Designing a minibinder against a fungal carrier domain

Our target is the carrier domain of nonribosomal peptide synthetase 2 from Cochliobolus heterostrophus, and the site we are looking at is largely helical.

The target: SKTESEVRNILAHISKTPTENISPLTSIYQLGLDSISAVQIASALRSQGYTIKATDVLKHTTCNDLAEHLDQIS

The starting binder, 74 residues long: MDLFVRRFIRKARKFEARNGDLSSFTSRIIERLGRRIVRRLYSNGGSASEVERFLRNLDEDDLAVLLYAYRRNA

Modelled complex:
């Protein structure tokens, strides 16, 4: 989906991992990311117009889960 | 001291005054976190403008995530 692609691109940028190497089920922890990264992700998503908290990113740690959550609240 | 780190410290102290006592964290611990965040943003390819925007847009939830997660791991 469009939302899933946007999330994947943000994860790729922050983790320095090519987007083709990030599956919908890859978690932020499998990418080696931490709480600072969760805030970075939330900040990037807010810049794109989403209403989201860093704690939401920590609860929805895969590309699929986070995108589904973002679609529910938009 | 880096102006961005000083700005983070100011935000962290304001957060403490509003939301709870971080007295178990010294100014040195808060400074180290600020330095780590700024360093992380630059290593992700950020510009000074992007670092400034990130710090400006930190909300209460972001600060809670950053400070409490870092305290637990420091």
């Amino acid at each position: 989906s469009k939302t899933e692609s946007e999330v994947r691109n943000i994860l790729a940028h922050i983790s320095k991992t090519p987007t083709e190497n990030i599956s919908p089920l890859t978690s932020i922890y499998q990418l080696g990311l931490d709480s600072i990264s969760a805030v970075q992700i939330a900040s990037a998503l807010r810049s794109q117009g989403y209403t989201i908290k860093a704690t939401d990113v920590l609860k929805h740690t895969t590309c699929n889960d986070l995108a589904e959550h973002l679609d529910q609240i938009s | 001291m880096d102006l961005f780190v000083r700005r983070f410290i100011r935000k962290a102290r304001k957060f403490e005054a509003r939301n709870g006592d971080l007295s178990s964290f010294t100014s040195r611990i808060i400074e180290r976190l600020g330095r780590r965040i700024v360093r992380r943003l630059y290593s992700n390819g950020g510009s000074a403008s992007e670092v400034e925007r990130f710090l400006r847009n930190l909300d209460e939830d972001d600060l809670a995530v950053l400070l409490y997660a870092y305290r637990r791991n420091a």

On the target, Ile36, Val39, Ala54 and Leu58 offer nonpolar surface. Around them lie polar groups, including His13, Ser37, Gln40, Ser43 and Thr55, and the charges of Lys16, Asp34, Arg46 and Lys53. The binder meets this site with its second, third and fourth helices.

Every structure and every change in binding here is computed, not measured. Each candidate mutates the best binder so far, which we call the working design, and is compared with it.

1. We begin with R40T and D62W, which likely make a far poorer binder. The binder's Arg40, in helix 2, forms a salt bridge with target Asp34 and touches Ile36 and Ser37. Its Asp62, in helix 4, pairs with target Arg46 and rests on Val39. Neither replacement is charged, and tryptophan may crowd the interface, but no reliable complex emerges to confirm this.

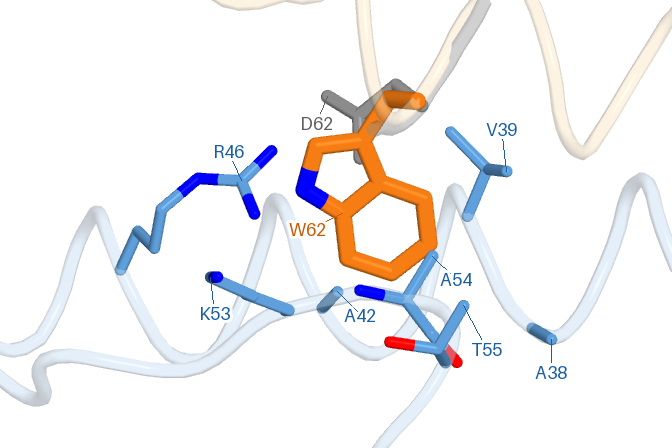
D62W laid onto the earlier design's pose near target Val39, Arg46 and Ala54, with the old side chain gray, the new one orange and target residues blue. In every panel, a dashed line is a polar contact in that particular model; the discussion ignores those that don't recur across predictions.

2. With R40H, N44D, F54Y and A69R, predicted affinity is lower. Binder His40 gives up the Asp34 salt bridge, and Asp44 leans on target Lys16 without asparagine's hydrogen bonds to Gln40 and the Ile14 backbone. Binder Asp61 loses its hydrogen bonds too. Tyr54 bonds to the target's Ile36 backbone and Arg69 settles against Ser35, but these gains apparently fall short.

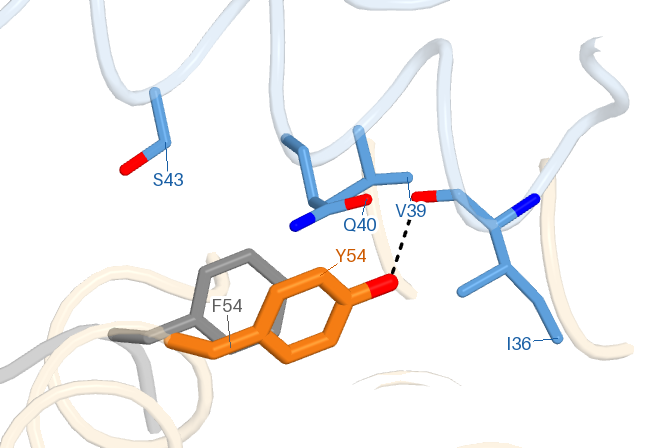
F54Y with target Ile36, Val39, Gln40 and Ser43.

3. R36K, L41A, N44R and D61E bring a large predicted loss in affinity. All four alter contact residues: Arg36 lies on target Ile36, Leu41 and Asn44 meet target Gln40, and Asp61 hydrogen-bonds to Ala54 and Thr55. Even glutamate's extra carbon could misplace such bonds, though without a trustworthy pose we cannot apportion blame.

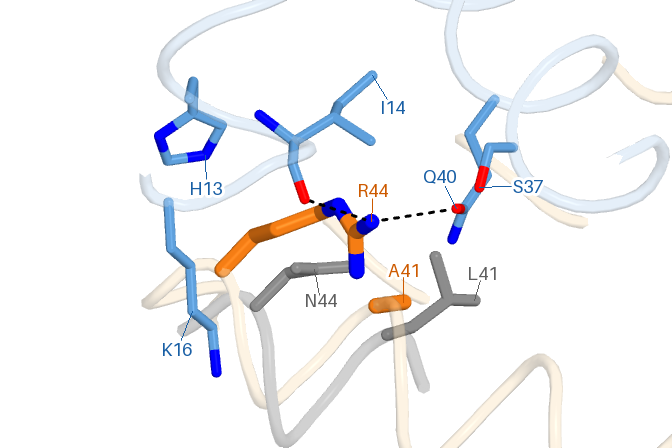
N44R and L41A near target Ile14, Lys16 and Gln40.

4. Next come D62A and L66V, and modelled binding worsens. Both shorten side chains in helix 4. Ala62 still touches target Val39 but cannot pair with Arg46, while Val66 keeps target Ile36 and no longer reaches Val39. Either loss could matter, and small rearrangements elsewhere do not seem to compensate.

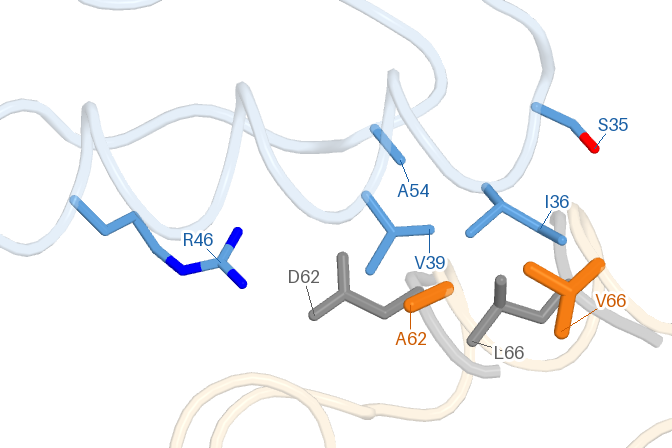
L66V and D62A with target Ile36, Val39 and Arg46.

5. For N44V with F54M, the prediction is a steep regression. Valine cannot make Asn44's side-chain hydrogen bonds, and flexible methionine replaces the helix 3 ring that covers target Val39, Gln40 and Ser43. These are plausible costs, but the complex is too uncertain to inspect.

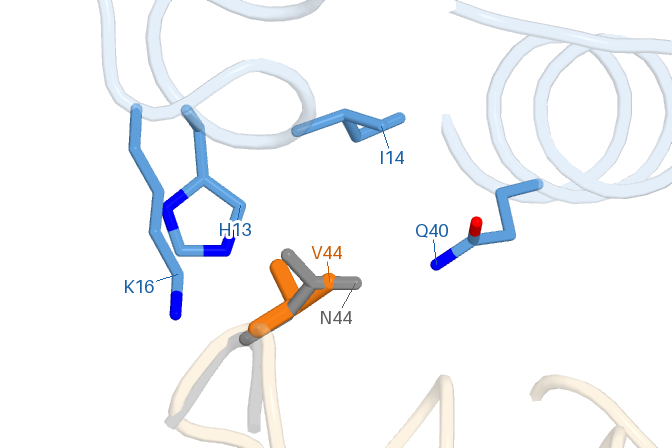
N44V near target Ile14, Lys16 and Gln40.

6. R40Q, N44Q, G46K and A74Q likely make a better binder. Binder Gln40 gives up the salt bridge but keeps target Ile36 and Ser37, while Gln44 holds the bond to target Gln40 and releases Ile14. In the following loop, Lys46 hydrogen-bonds to target His13, where glycine had no lasting contact. Gln74 stays clear of the target. The new bond may help, though no mutation is isolated. We carry all four forward.

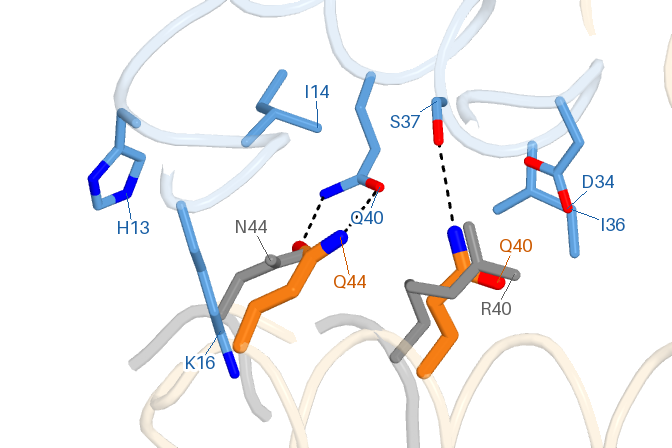
R40Q and N44Q with target Ile14, Asp34, Ile36, Ser37 and Gln40.

7. With L41V and L66Y, predicted affinity is much lower. The shorter Val41 only grazes target Gln40. Tyr66 still covers target Ile36 and Val39, and binder Tyr70 joins in, but binder Arg36, Ile37 and Gln40 all come off Ile36. The larger ring may be pushing helix 2 away.

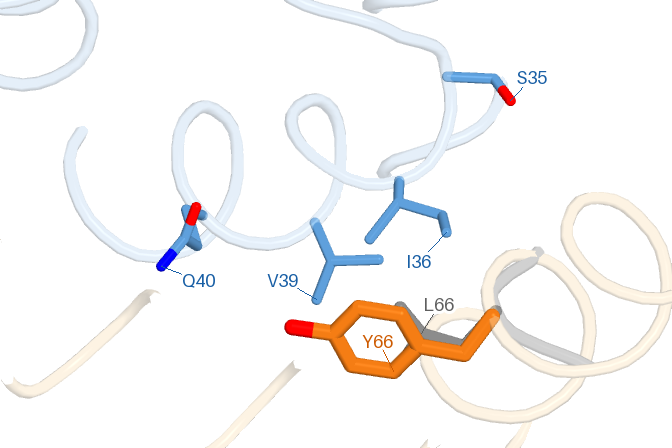
L66Y with target Ile36 and Val39.

8. I37L and L41R give a computed loss in affinity. Leu37 hardly reaches target Ile36, suggesting that isoleucine's shape fits better. Arg41 still lies against target Gln40, but the binder's own Gln40 lets go of Ile36 and Ser37, so helix 2 appears less well seated.

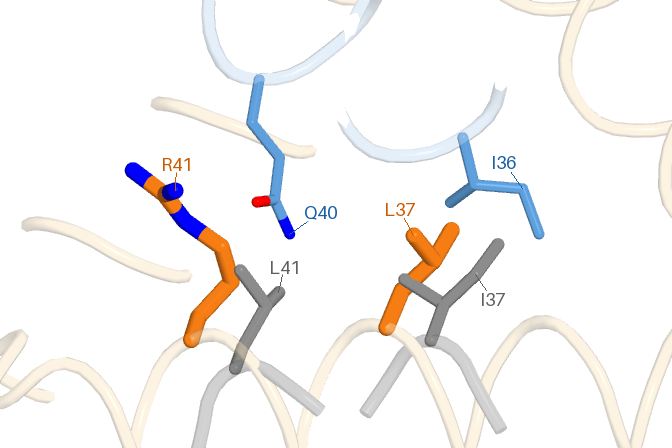
L41R and I37L with target Ile36 and Gln40.

9. We turn to I29L and D59V, and modelled binding improves. Position 29, in helix 2, has no lasting target contact with either residue. Loop residue 59 surrenders its salt bridge to target Arg46, while binder Asp61 gains one to Lys53. Perhaps Arg46 is adequately served by binder Asp62, but the contacts do not fully explain the gain. Both mutations join the working design.

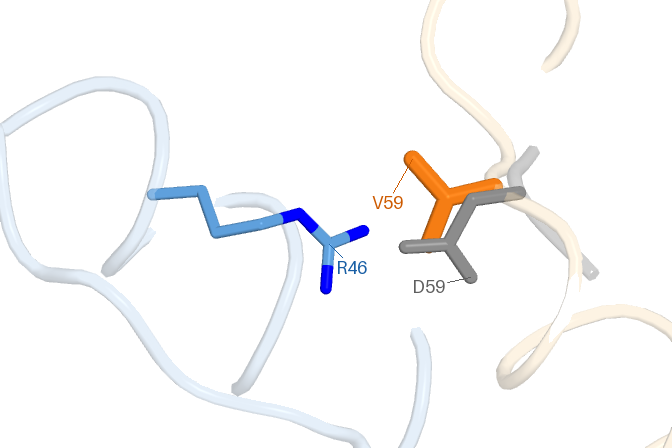
D59V beside target Arg46.

10. For K46V with V65I, we have a large predicted regression. Binder Val46 cannot make the hydrogen bond to target His13. In helix 4, Ile65 keeps target Ala54 and Leu58 but trades Val39 for Thr55, and binder Phe54 leaves target Ser43. The missing bond, the extra bulk or both could be responsible.

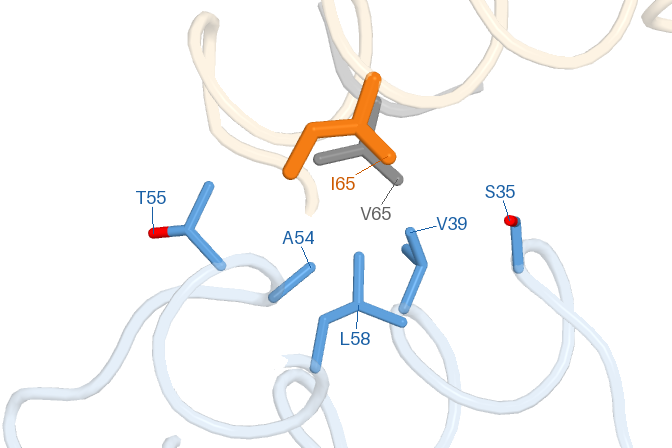
V65I with target Val39, Ala54, Thr55 and Leu58.

11. R56A, N57A, L58A and R71A likely make a much poorer binder. Binder Arg56 and Arg71 have no lasting target contact, and Asn57 and Leu58 only brush the surface. Yet the faint touch from position 58 to target Val39 disappears, and Phe54 slips off target Ser43. So little contact change suggests that some of these residues support the binder's own shape.

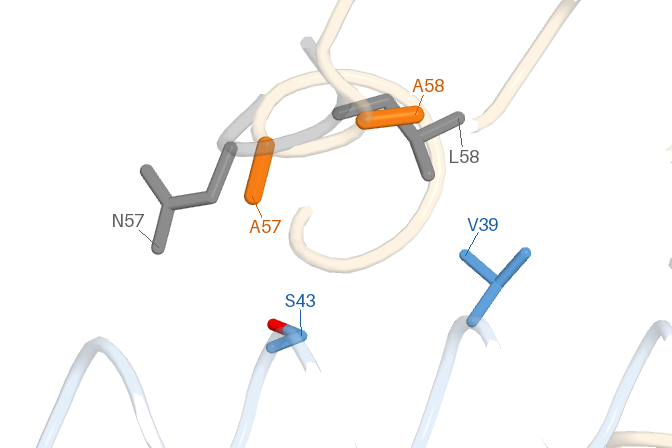
N57A and L58A near target Val39 and Ser43.

12. With S23P and N57A, predicted affinity is similar. Loop position 23 stays off the target, and Ala57 brushes target Ser43 and Arg46 as asparagine does. Binder Asp61 exchanges its Lys53 salt bridge for hydrogen bonds to Ala54 and Thr55. N57A is therefore unlikely to explain the previous candidate's loss by itself. We keep neither mutation.

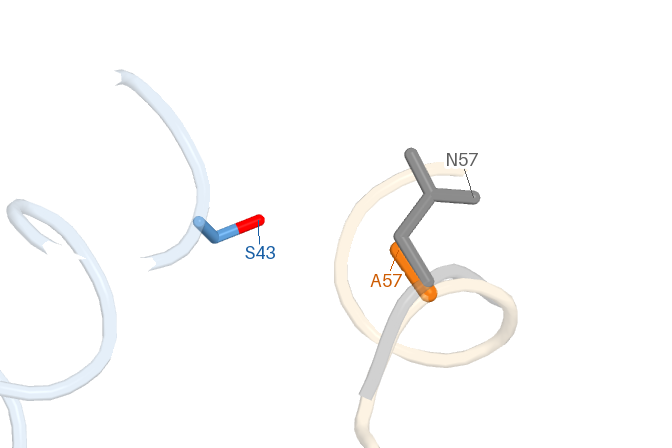
N57A beside target Ser43.

13. L55V and A64R produce essentially no change in computed affinity. These positions, in helices 3 and 4, have no lasting target contact before or after. Binder Asp61 again swaps target Lys53 for the Ala54 and Thr55 backbone, hinting that the two arrangements are comparable. The working design stands.

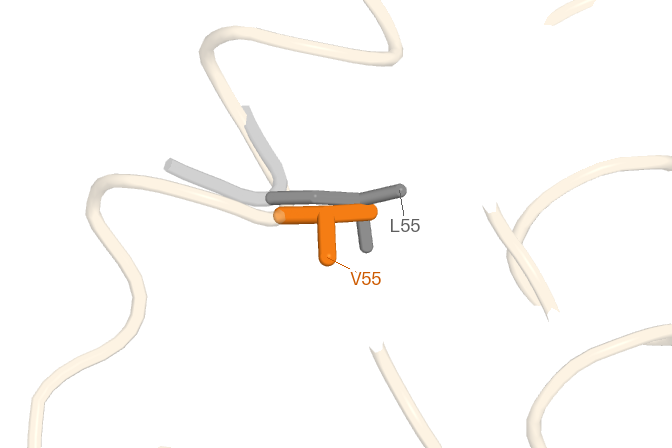
L55V, with no target residue close enough to be drawn.

14. Now we take I37V, S43D, Q44R and K46E, and modelled binding worsens. Val37 scarcely reaches target Ile36, and Asp43 loses serine's backbone hydrogen bond with Lys16. Binder Glu46 bonds to target Gln40 instead of His13. Arg44 leaves target Gln40 for Asp34, Ile36 and Ser37, while binder Arg36 loses Asp34 and Ile36 and binder Gln40 loses Asp34. The new contacts seem mostly to displace existing ones.

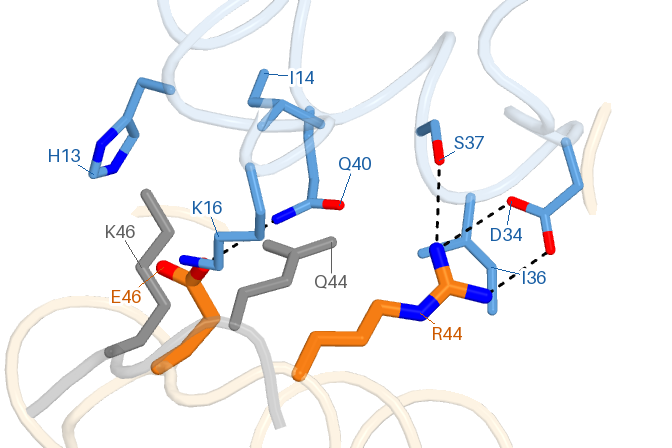
Q44R and K46E with target His13, Asp34, Ile36, Ser37 and Gln40.

15. For L58E, D62S, V65R and A69L, the predicted regression is severe, with no dependable pose. Serine removes the charge facing target Arg46. Arginine puts a long, charged chain where Val65 fits among target Val39, Ala54 and Leu58, a probable mismatch. Positions 58 and 69 have only slight contacts to lose, with target Val39 and Ser35.

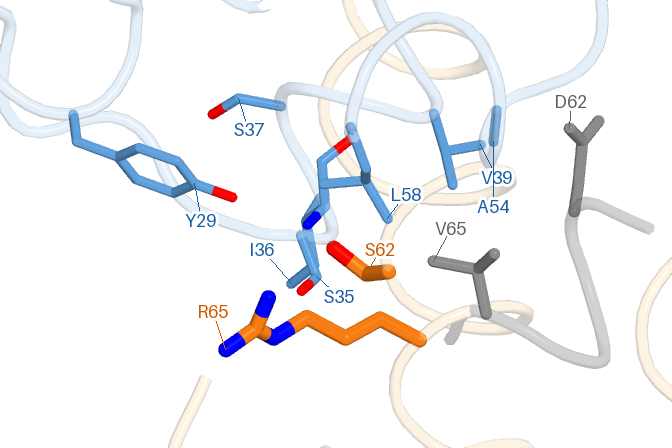
V65R and D62S laid onto the earlier design's pose near target Val39, Ala54 and Leu58.

16. Q44A, F54M, N57S and L66F likely make a far poorer binder. Alanine cannot keep the bond to target Gln40, methionine again removes the Phe54 ring, and phenylalanine adds bulk against target Ile36 and Val39. Position 57 is peripheral. With no credible complex, these remain suspects only.

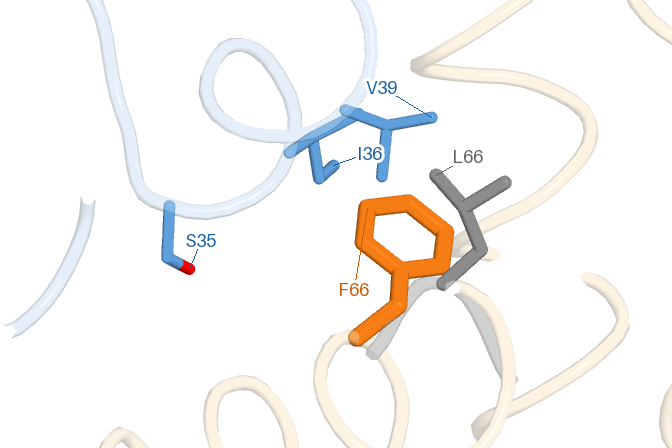
L66F near target Ser35, Ile36 and Val39.

17. With S43N, N57D, L58I and D62F, predicted affinity is much lower. The binder shifts: Phe62 and Ile58 meet target Val39, and Asp57 and Asp61 pair with Arg46. But binder Asn43 loses Lys16, Arg36 and Ile37 leave target Ile36, and binder Gln40 releases Asp34. Phe62, now against Ile36, may be displacing helix 2.

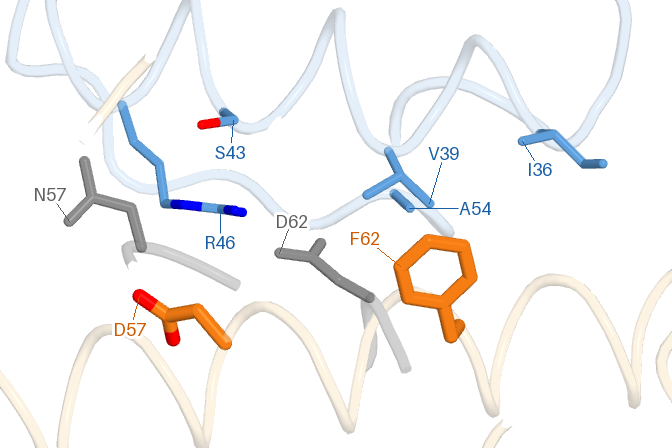
D62F and N57D with target Ile36, Val39 and Arg46.

Our best design is candidate 9, carrying I29L, R40Q, N44Q, G46K, D59V and A74Q. It is predicted to bind far better than the starting binder, with a confidently modelled interface.

Its sequence: MDLFVRRFIRKARKFEARNGDLSSFTSRLIERLGRRIVRQLYSQGKSASEVERFLRNLVEDDLAVLLYAYRRNQ

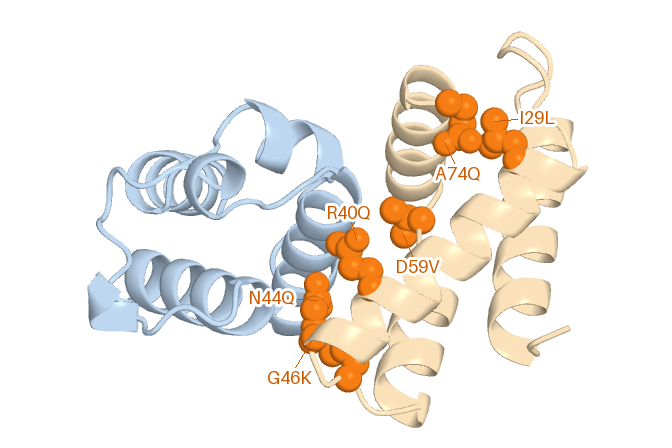
The final complex, with the target pale blue, the binder pale orange and side chains that differ from the start as orange spheres.

So what does this target want? Since mutations come in groups, we are reading patterns. The predictions favor a closely fitted nonpolar center: binder Ile37 on target Ile36, Leu66 across Ile36 and Val39, Val65 among Val39, Ala54 and Leu58, Phe54 over Val39, Gln40 and Ser43, and Leu41 against target Gln40.

Around that center, they favor well-placed polar groups. Binder Arg36 and Gln40 engage target Asp34 while resting on Ile36. Binder Ser43 meets Lys16, Gln44 meets target Gln40, and Lys46 reaches His13. Acidic Asp61 and Asp62 face target Lys53 and Arg46, although the starting salt bridges from positions 40 and 59 appear dispensable.

The predictions argue against aromatic bulk at binder positions 62 and 66, removing the acid at 62, enlarging Val65, shortening Ile37 or Leu41, and putting charged or nonpolar residues at 44. They also discourage wholesale trimming of side chains that seem idle, and new contacts that come at the price of helix 2's hold on target Ile36.